Researcher: The target is the aldehyde-activating protein from Pseudomonadota.

Target sequence: MNVTGGCLCKAVRFEIAAAPITARTCWCRLCQYVGAGSATVNVVFPKSAAKVTGSSAVYRCIADSGAHMNRSFCATCGTHLFSEAEERPHLLIVRAGTLDDPEIGKPEMTIWTKTAPSWACFDPALPQHEGPAPPAK

Starting nanobody, numbered sequentially along its chain: EVQLQASGGGLVQPGGSLRLSCAASGIDISKAIMSWYRQAPGKQREVVATIYNTGFIAYQDSVEGRFTISRDMAKNTVYLQMNSLKPEDTAVYFCNADDPKDPFGLYWGQGTQVTVSS

This is the structural model for those sequences.
């Protein structure tokens, strides 16, 4: 499977030679800042499968989970593209809106619903979690 | 509780082979991302090989073609077959399990020493 995408101005492009591991709609407050009034849909891929061309700017922060997050965005057009936890160097998280085929980014669940605004709409067919996703069995 | 028990290290001459094993309990390796890391003296720990829960496999460039990661679902065990070993492969090797759906689901085994010297 070959997944492609990039920022709005195309200065940053990526190719990913793997299917998504998982995808989630996240309503945490940090994701709301990225989503401009909405959640983000975050699609998880093997990091080693990704080839990125062009340079992005990086904002470093601590996620609500305590993870050291590097959030990449295009300095030219502002599109948020990636996040990476320093603790999980084998993973690349891609914003679903940067995918050339957005159907690849179909989320499996909605997380952090407790911080969503009252006017948010959730897909009723998907599992919902008030905080982070529960541990897998 | 999750436990990862790595074994199979030892002393070997350049060009030789070793097979590392990582027996897992408390976690289903078919649903986890399983990795081998190594740490040489004075260096940072680095990922060497990963087998993703999707079946995708990735290797560090310096070991590709020489190392093979595999898993046995019936034994809940991950292996690293290391062939054509070089002195620069000398390190402590660690097994790692990552539950991709759990932000706290990252687990480490104890290391096993691999030494490649003539």
């Amino acid at each position: 499977m070959n997944v492609t995408g990039g920022c709005l101005c195309k200065a940053v492009r990526f190719e990913i030679a793997a299917a998504p591991i998982t995808a989630r709609t996240c309503w945490c407050r940090l994701c709301q800042y990225v989503g401009a009034g909405s959640a983000t849909v975050n699609v998880v891929f093997p990091k080693s499968a990704a080839k990125v061309t062009g340079s992005s700017a990086v904002y470093r922060c601590i996620a609500d989970s305590g993870a050291h997050m590097n959030r990449s965005f295009c300095a030219t057009c502002g599109t948020h593209l990636f996040s990476e936890a320093e603790e999980r160097p084998h993973l690349l998280i891609v914003r679903a809106g940067t995918l050339d085929d957005p159907e690849i980014g179909k989320p499996e669940m909605t997380i952090w619903t407790k911080t969503a605004p009252s006017w948010a709409c959730f897909d009723p067919a998907l599992p919902q979690h008030e905080g982070p996703a529960p541990p897998a069995k | 509780e999750v436990q990862l028990q790595a074994s199979g290290g030892g002393l070997v001459q350049p060009g030789g082979s070793l097979r590392l094993s990582c027996a897992a309990s408390g976690i289903d390796i078919s649903k986890a991302i399983m990795s081998w890391y190594r740490q040489a003296p004075g260096k940072q720990r680095e990922v060497v090989a990963t087998i993703y829960n999707t079946g995708f496999i990735a290797y560090q460039d310096s070991v590709e073609g020489r190392f093979t990661i595999s898993r046995d679902m019936a034994k809940n065990t991950v292996y690293l077959q290391m062939n054509s070993l070089k002195p620069e492969d000398t390190a402590v090797y660690f097994c790692n399990a990552d539950d991709p759906k759990d932000p706290f689901g990252l687990y480490w085994g104890q290391g096993t020493q691999v030494t490649v010297s003539s």

Modeller: All structures and binding changes here are computed predictions, not laboratory measurements.

Researcher: Are the nanobody mutations I33F and D98Y together expected to enhance or reduce affinity?

Modeller: They are expected to reduce it sharply, so the starting design remains the current lead. Its I33, in CDR1, rests against target H90, while D98, in CDR3, forms a salt bridge with target R88 and a hydrogen bond with H90. The mutant has no reliable bound arrangement. Two aromatic rings may crowd this spot, and tyrosine lacks aspartate's charge, but the effects cannot be separated.

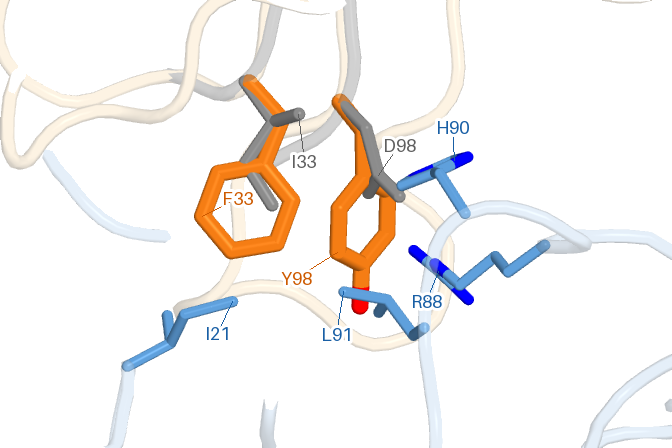
D98Y and I33F overlaid on the starting pose near target R88 and H90, with old side chains gray, new ones orange and target residues blue. The close-ups each come from a single predicted structure, whose polar contacts are dashed; the discussion ignores those that don't recur across predictions.

Researcher: Does Y52H with D99S favour or disfavour binding?

Modeller: The pair is predicted to disfavour it strongly, leaving the pose uncertain. In CDR2, Y52 lies against target I21, P46 and H90 and hydrogen-bonds to the H90 backbone. In CDR3, D99 bonds to the backbone of target A136. Both replacements are shorter and may fall short of those partners.

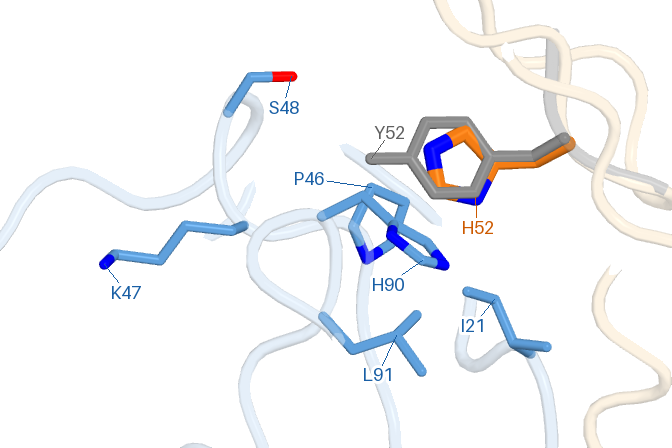
Y52H beside target I21, P46 and H90.

Researcher: If we make I33T and L106I, do we lose affinity?

Modeller: Yes, predicted affinity falls steeply, and no dependable pose emerges. Threonine puts a polar group where I33 meets target H90, and isoleucine shifts the branch of the CDR3 side chain touching target E87. Either change could be responsible.

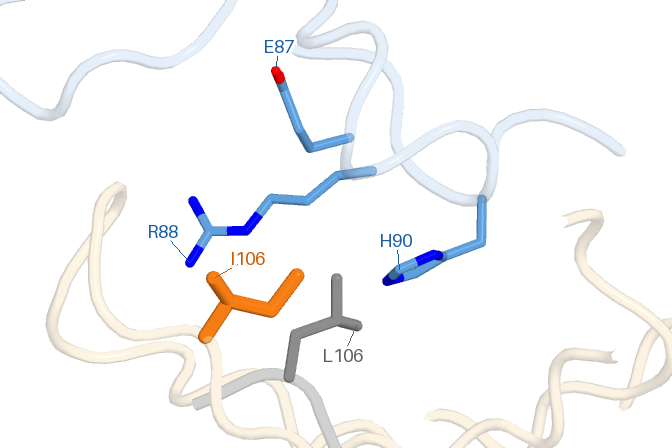
L106I beside target E87, R88 and H90.

Researcher: Is F56Y, in CDR2, expected to raise or lower affinity?

Modeller: It is expected to do neither, so the lead stands. F56 covers a nonpolar patch formed by target A18, P46 and A49. Tyrosine loses the A18 contact but holds the other two, suggesting that the ring matters more than the added hydroxyl.

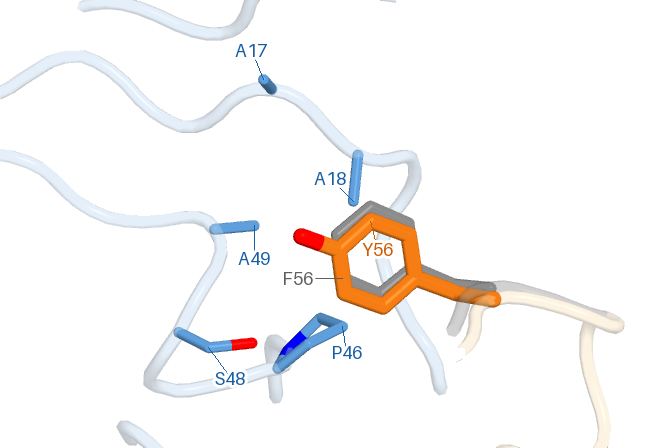
F56Y beside target A18, P46 and A49.

Researcher: How does D98Q with L106F affect binding?

Modeller: It disfavours binding heavily in the prediction, with no trustworthy pose. Glutamine can hydrogen-bond but cannot replace the salt bridge from D98 to target R88. Phenylalanine also adds bulk beside target E87, so the lost charge is only one possible cause.

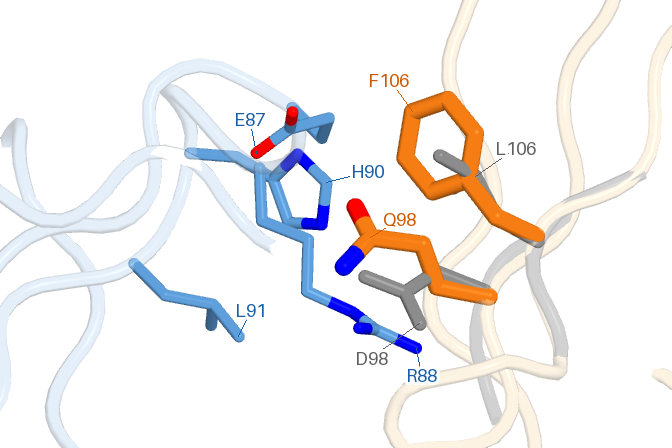
D98Q and L106F overlaid on the starting pose near target E87, R88 and H90.

Researcher: Do K101N and F104L, both in CDR3, cost us affinity?

Modeller: No, we are predicted to gain it, and this mutant becomes the current lead. K101 gives up a salt bridge with target E108, while N101 hydrogen-bonds to target R24 and touches A133. A neutral amide may suit that arginine's surroundings better than a positive lysine. F104 only grazes target S65 and R88, and leucine grazes just S65. The gain comes despite P100 losing its backbone bond to target R24 and D102 its contact with target P135, and neither mutation can take sole credit.

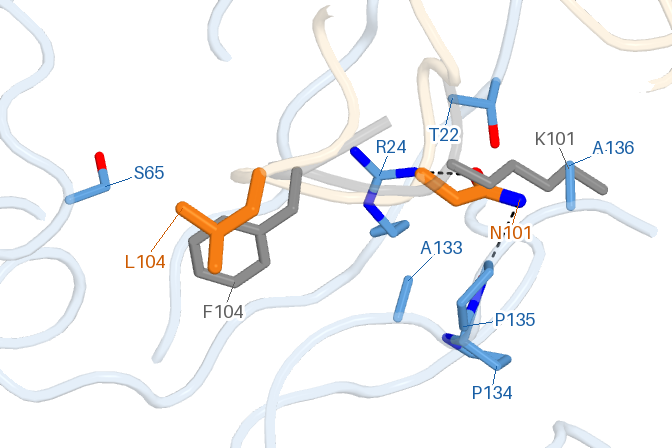
K101N and F104L with target R24, S65 and A133.

Researcher: On that lead, is L104Y expected to be affinity-enhancing or affinity-reducing?

Modeller: It is expected to be enhancing, and it is carried forward. Tyrosine settles against target S65, which leucine only brushes, and the backbone bond from nanobody P100 to target R24 returns. The longer, polar-tipped ring plausibly suits this polar loop and steadies CDR3.

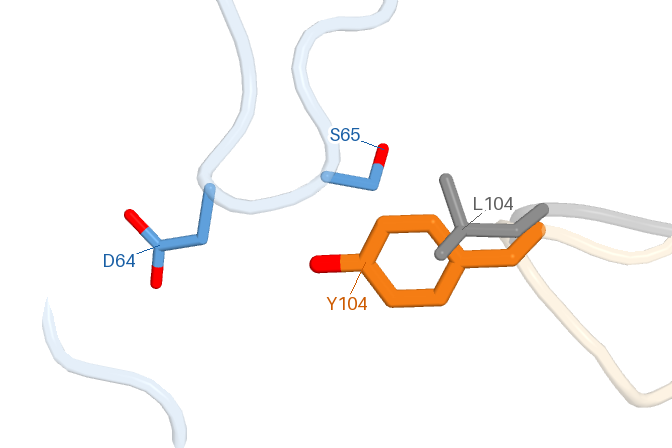
L104Y beside target D64 and S65.

Researcher: With Y104 in place, does F56Y favour or disfavour binding?

Modeller: It does neither in the prediction, and F56 stays. Both rings contact target A18, P46 and A49, so the hydroxyl seems to add nothing useful.

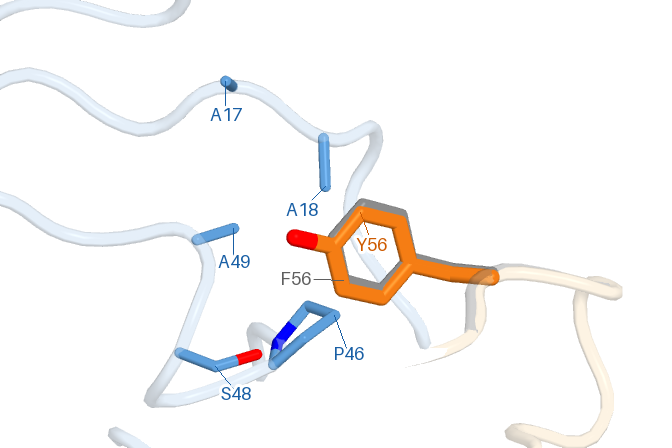
F56Y with target A18, P46 and A49.

Researcher: If we make K31L and I33V in CDR1, does affinity fall?

Modeller: No, predicted affinity rises, and both mutations join the current lead. L31 keeps lysine's contact with target A136 but loses the contact and backbone hydrogen bond with K137. V33 still touches target H90 but no longer L91.

Elsewhere, framework Y37 gains a hydrogen bond to target H90, N53 gains one to the backbone of target I21, and P100 meets target T22. D99 loses packing against target P135 and A136, as does N101 against target A133. The smaller side chains may let the nanobody seat differently, though their individual contributions are unknown.

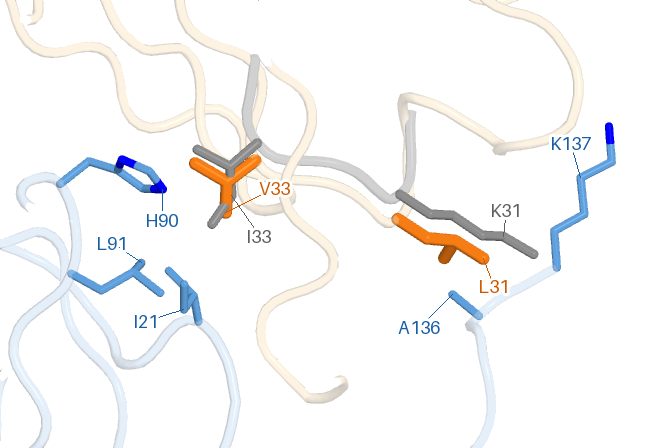
K31L and I33V with target H90, L91, A136 and K137.

Researcher: Should we expect A58S with P100V to enhance or reduce affinity?

Modeller: Neither, as predicted affinity hardly moves, and the lead is unchanged. In CDR2, S58 hydrogen-bonds to target S48, which alanine only skims. V100 touches target L91 but gives up proline's contacts with target I21 and T22 and its backbone bond to R24. Nanobody N53 and T54 also let go of I21, so gains and losses may cancel.

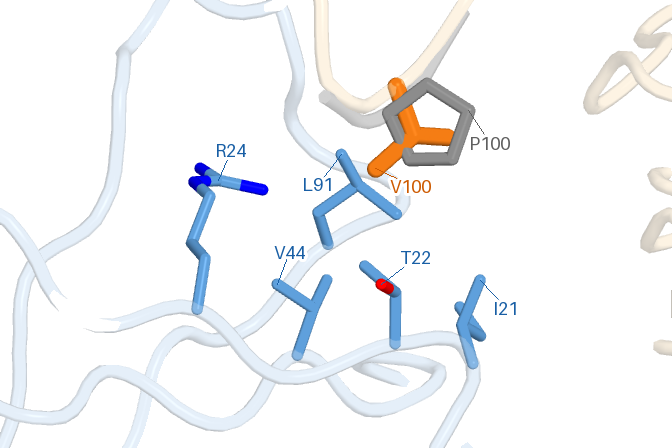
P100V among target I21, T22, R24 and L91.

Researcher: What does F56D do to binding?

Modeller: It is predicted to disfavour binding, and F56 is retained. Aspartate scarcely reaches target A18 and P46 and loses A49. A short, charged side chain is probably a poor cover for this nonpolar patch. The nanobody also loses its bond from N53 to target I21 and some packing against target T22.

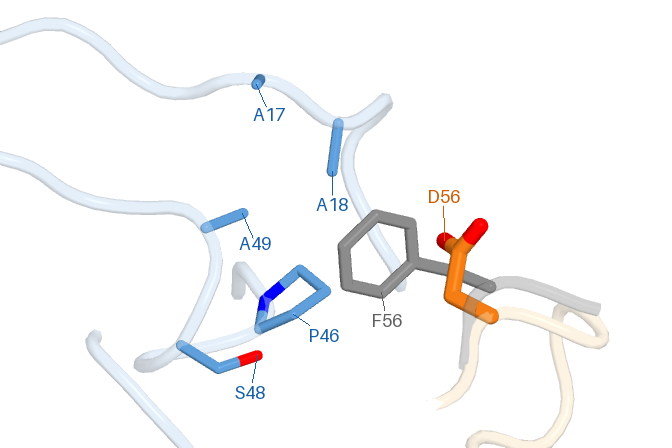
F56D beside target A18, P46 and A49.

Researcher: If we make D98E, do we give up affinity?

Modeller: Yes, a great deal in the prediction, so D98 stays. Glutamate preserves the salt bridge with target R88, but trades the contact and hydrogen bond with H90 for a contact with L91. Target H90 also loses nanobody V33 and meets S35 and V47 instead. The extra methylene appears to disturb the fit around this loop, suggesting that charge alone is insufficient.

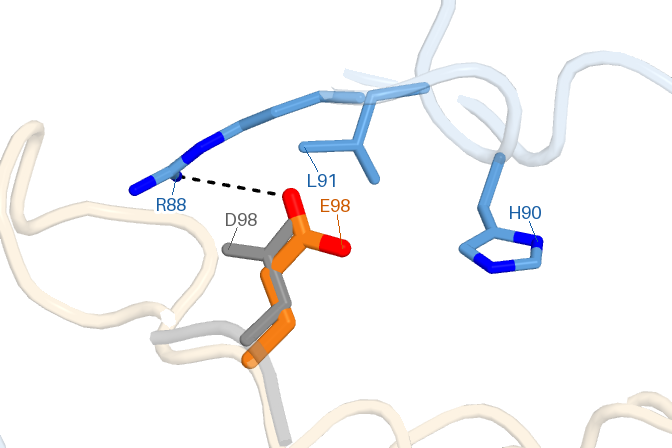
D98E beside target R88, H90 and L91.

Researcher: Is D98G with L106F expected to strengthen or weaken binding?

Modeller: It is expected to weaken it greatly, and the mutant has no credible pose. Glycine removes the side chain holding target R88 and H90, while phenylalanine replaces a leucine that now lies against both E87 and R88 of the target. The result fits a need for aspartate at 98, without isolating it.

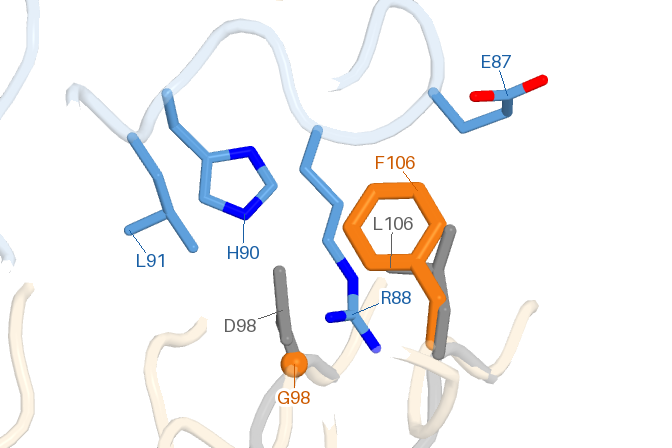
D98G and L106F overlaid on the lead's pose near target E87, R88 and H90.

Researcher: Do N53G and L106N favour or disfavour binding?

Modeller: They strongly disfavour it in the prediction. G53 has no lasting target contact, so the bond to the backbone of target I21 goes, along with those from T54 to I21 and from N101 to target R24. N106 still touches target R88 and bonds to the E87 backbone. That new bond apparently cannot offset the losses, though either mutation could drive the drop.

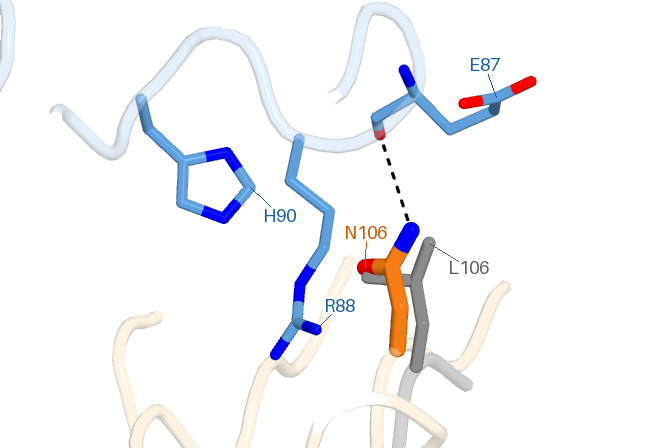
L106N beside target E87 and R88.

Researcher: With P100V alone, do we lose affinity?

Modeller: No, predicted affinity is about the same, and proline stays. Valine exchanges the contacts with target I21, T22 and R24 for nonpolar ones with target V44 and L91. This position seems to accept either compact, hydrophobic side chain.

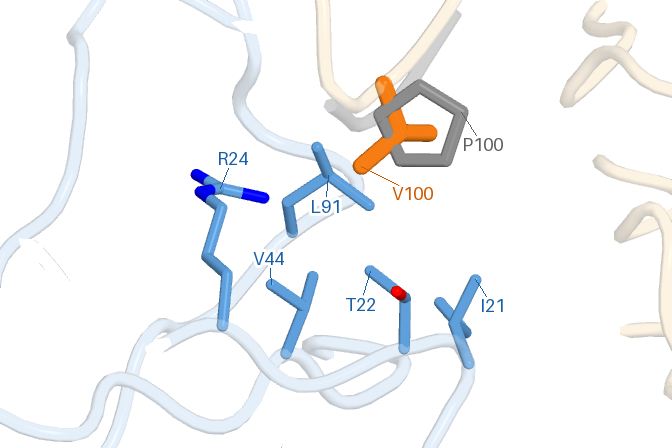
P100V with target I21, T22, V44 and L91.

Researcher: Are F56L and G105N expected to enhance or reduce affinity?

Modeller: They are expected to reduce it substantially. Leucine holds target P46 but loses A18 and A49. In CDR3, N105 makes a backbone bond to target R88, which glycine hardly reaches, yet the bonds from Y37 to target H90 and from N53 to target I21 disappear. Poorer coverage of the patch or lost glycine flexibility could each contribute.

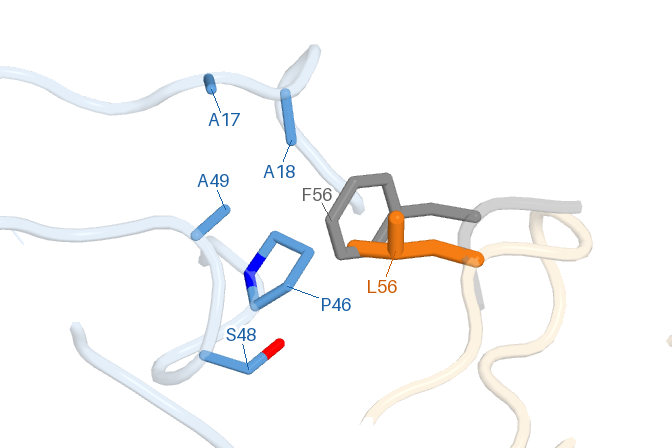
F56L beside target A18, P46 and A49.

Researcher: In the lead carrying L31 and V33, does F56Y favour or disfavour binding?

Modeller: Again it is predicted to do neither, and F56 stays. Tyrosine covers target A18, P46 and A49 just as phenylalanine does, consistent with a preference for an aromatic ring.

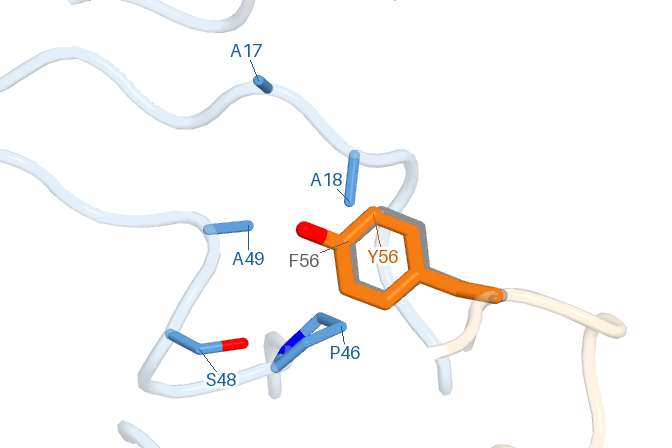
F56Y next to target A18, P46 and A49.

Researcher: Which design is best overall, and what does this target want from a binder?

Modeller: The best carries K31L, I33V, K101N and F104Y. It is predicted to bind far better than the starting design, with a confidently modelled interface.

Final sequence: EVQLQASGGGLVQPGGSLRLSCAASGIDISLAVMSWYRQAPGKQREVVATIYNTGFIAYQDSVEGRFTISRDMAKNTVYLQMNSLKPEDTAVYFCNADDPNDPYGLYWGQGTQVTVSS

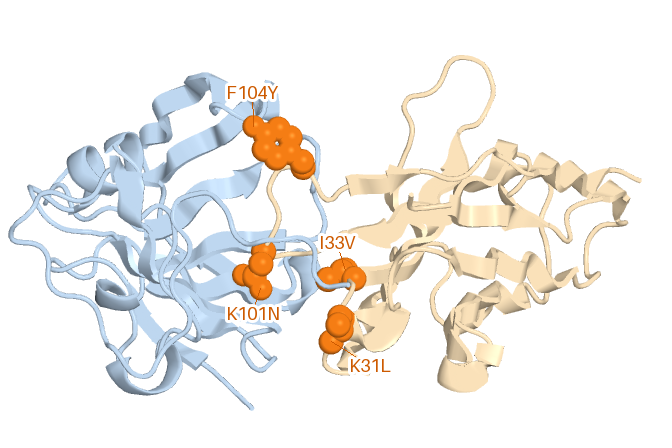
The final complex, with the target pale blue, the nanobody pale orange and side chains that differ from the start as orange spheres.

Modeller: The predictions favour a close fit around the target loop from E87 to H90. Nanobody D98 engages both R88 and H90 there, supported by V33, Y37, Y52, L106 and the backbones of D102 and P103. They also favour an aromatic residue at 56 over target A18, P46 and A49, and tyrosine at 104 against target S65. Asparagine at 101, bonding to target T22 and R24, and the nonpolar L31 and V33 belong to favourable pairs of mutations. Position 100 accepts proline or valine.

The predictions argue against lengthening D98, even with its charge preserved, and against aspartate at 56. Replacing Y52, N53, D99, G105 or L106, or putting phenylalanine or threonine at 33, also looks risky, although that evidence comes only from double mutants.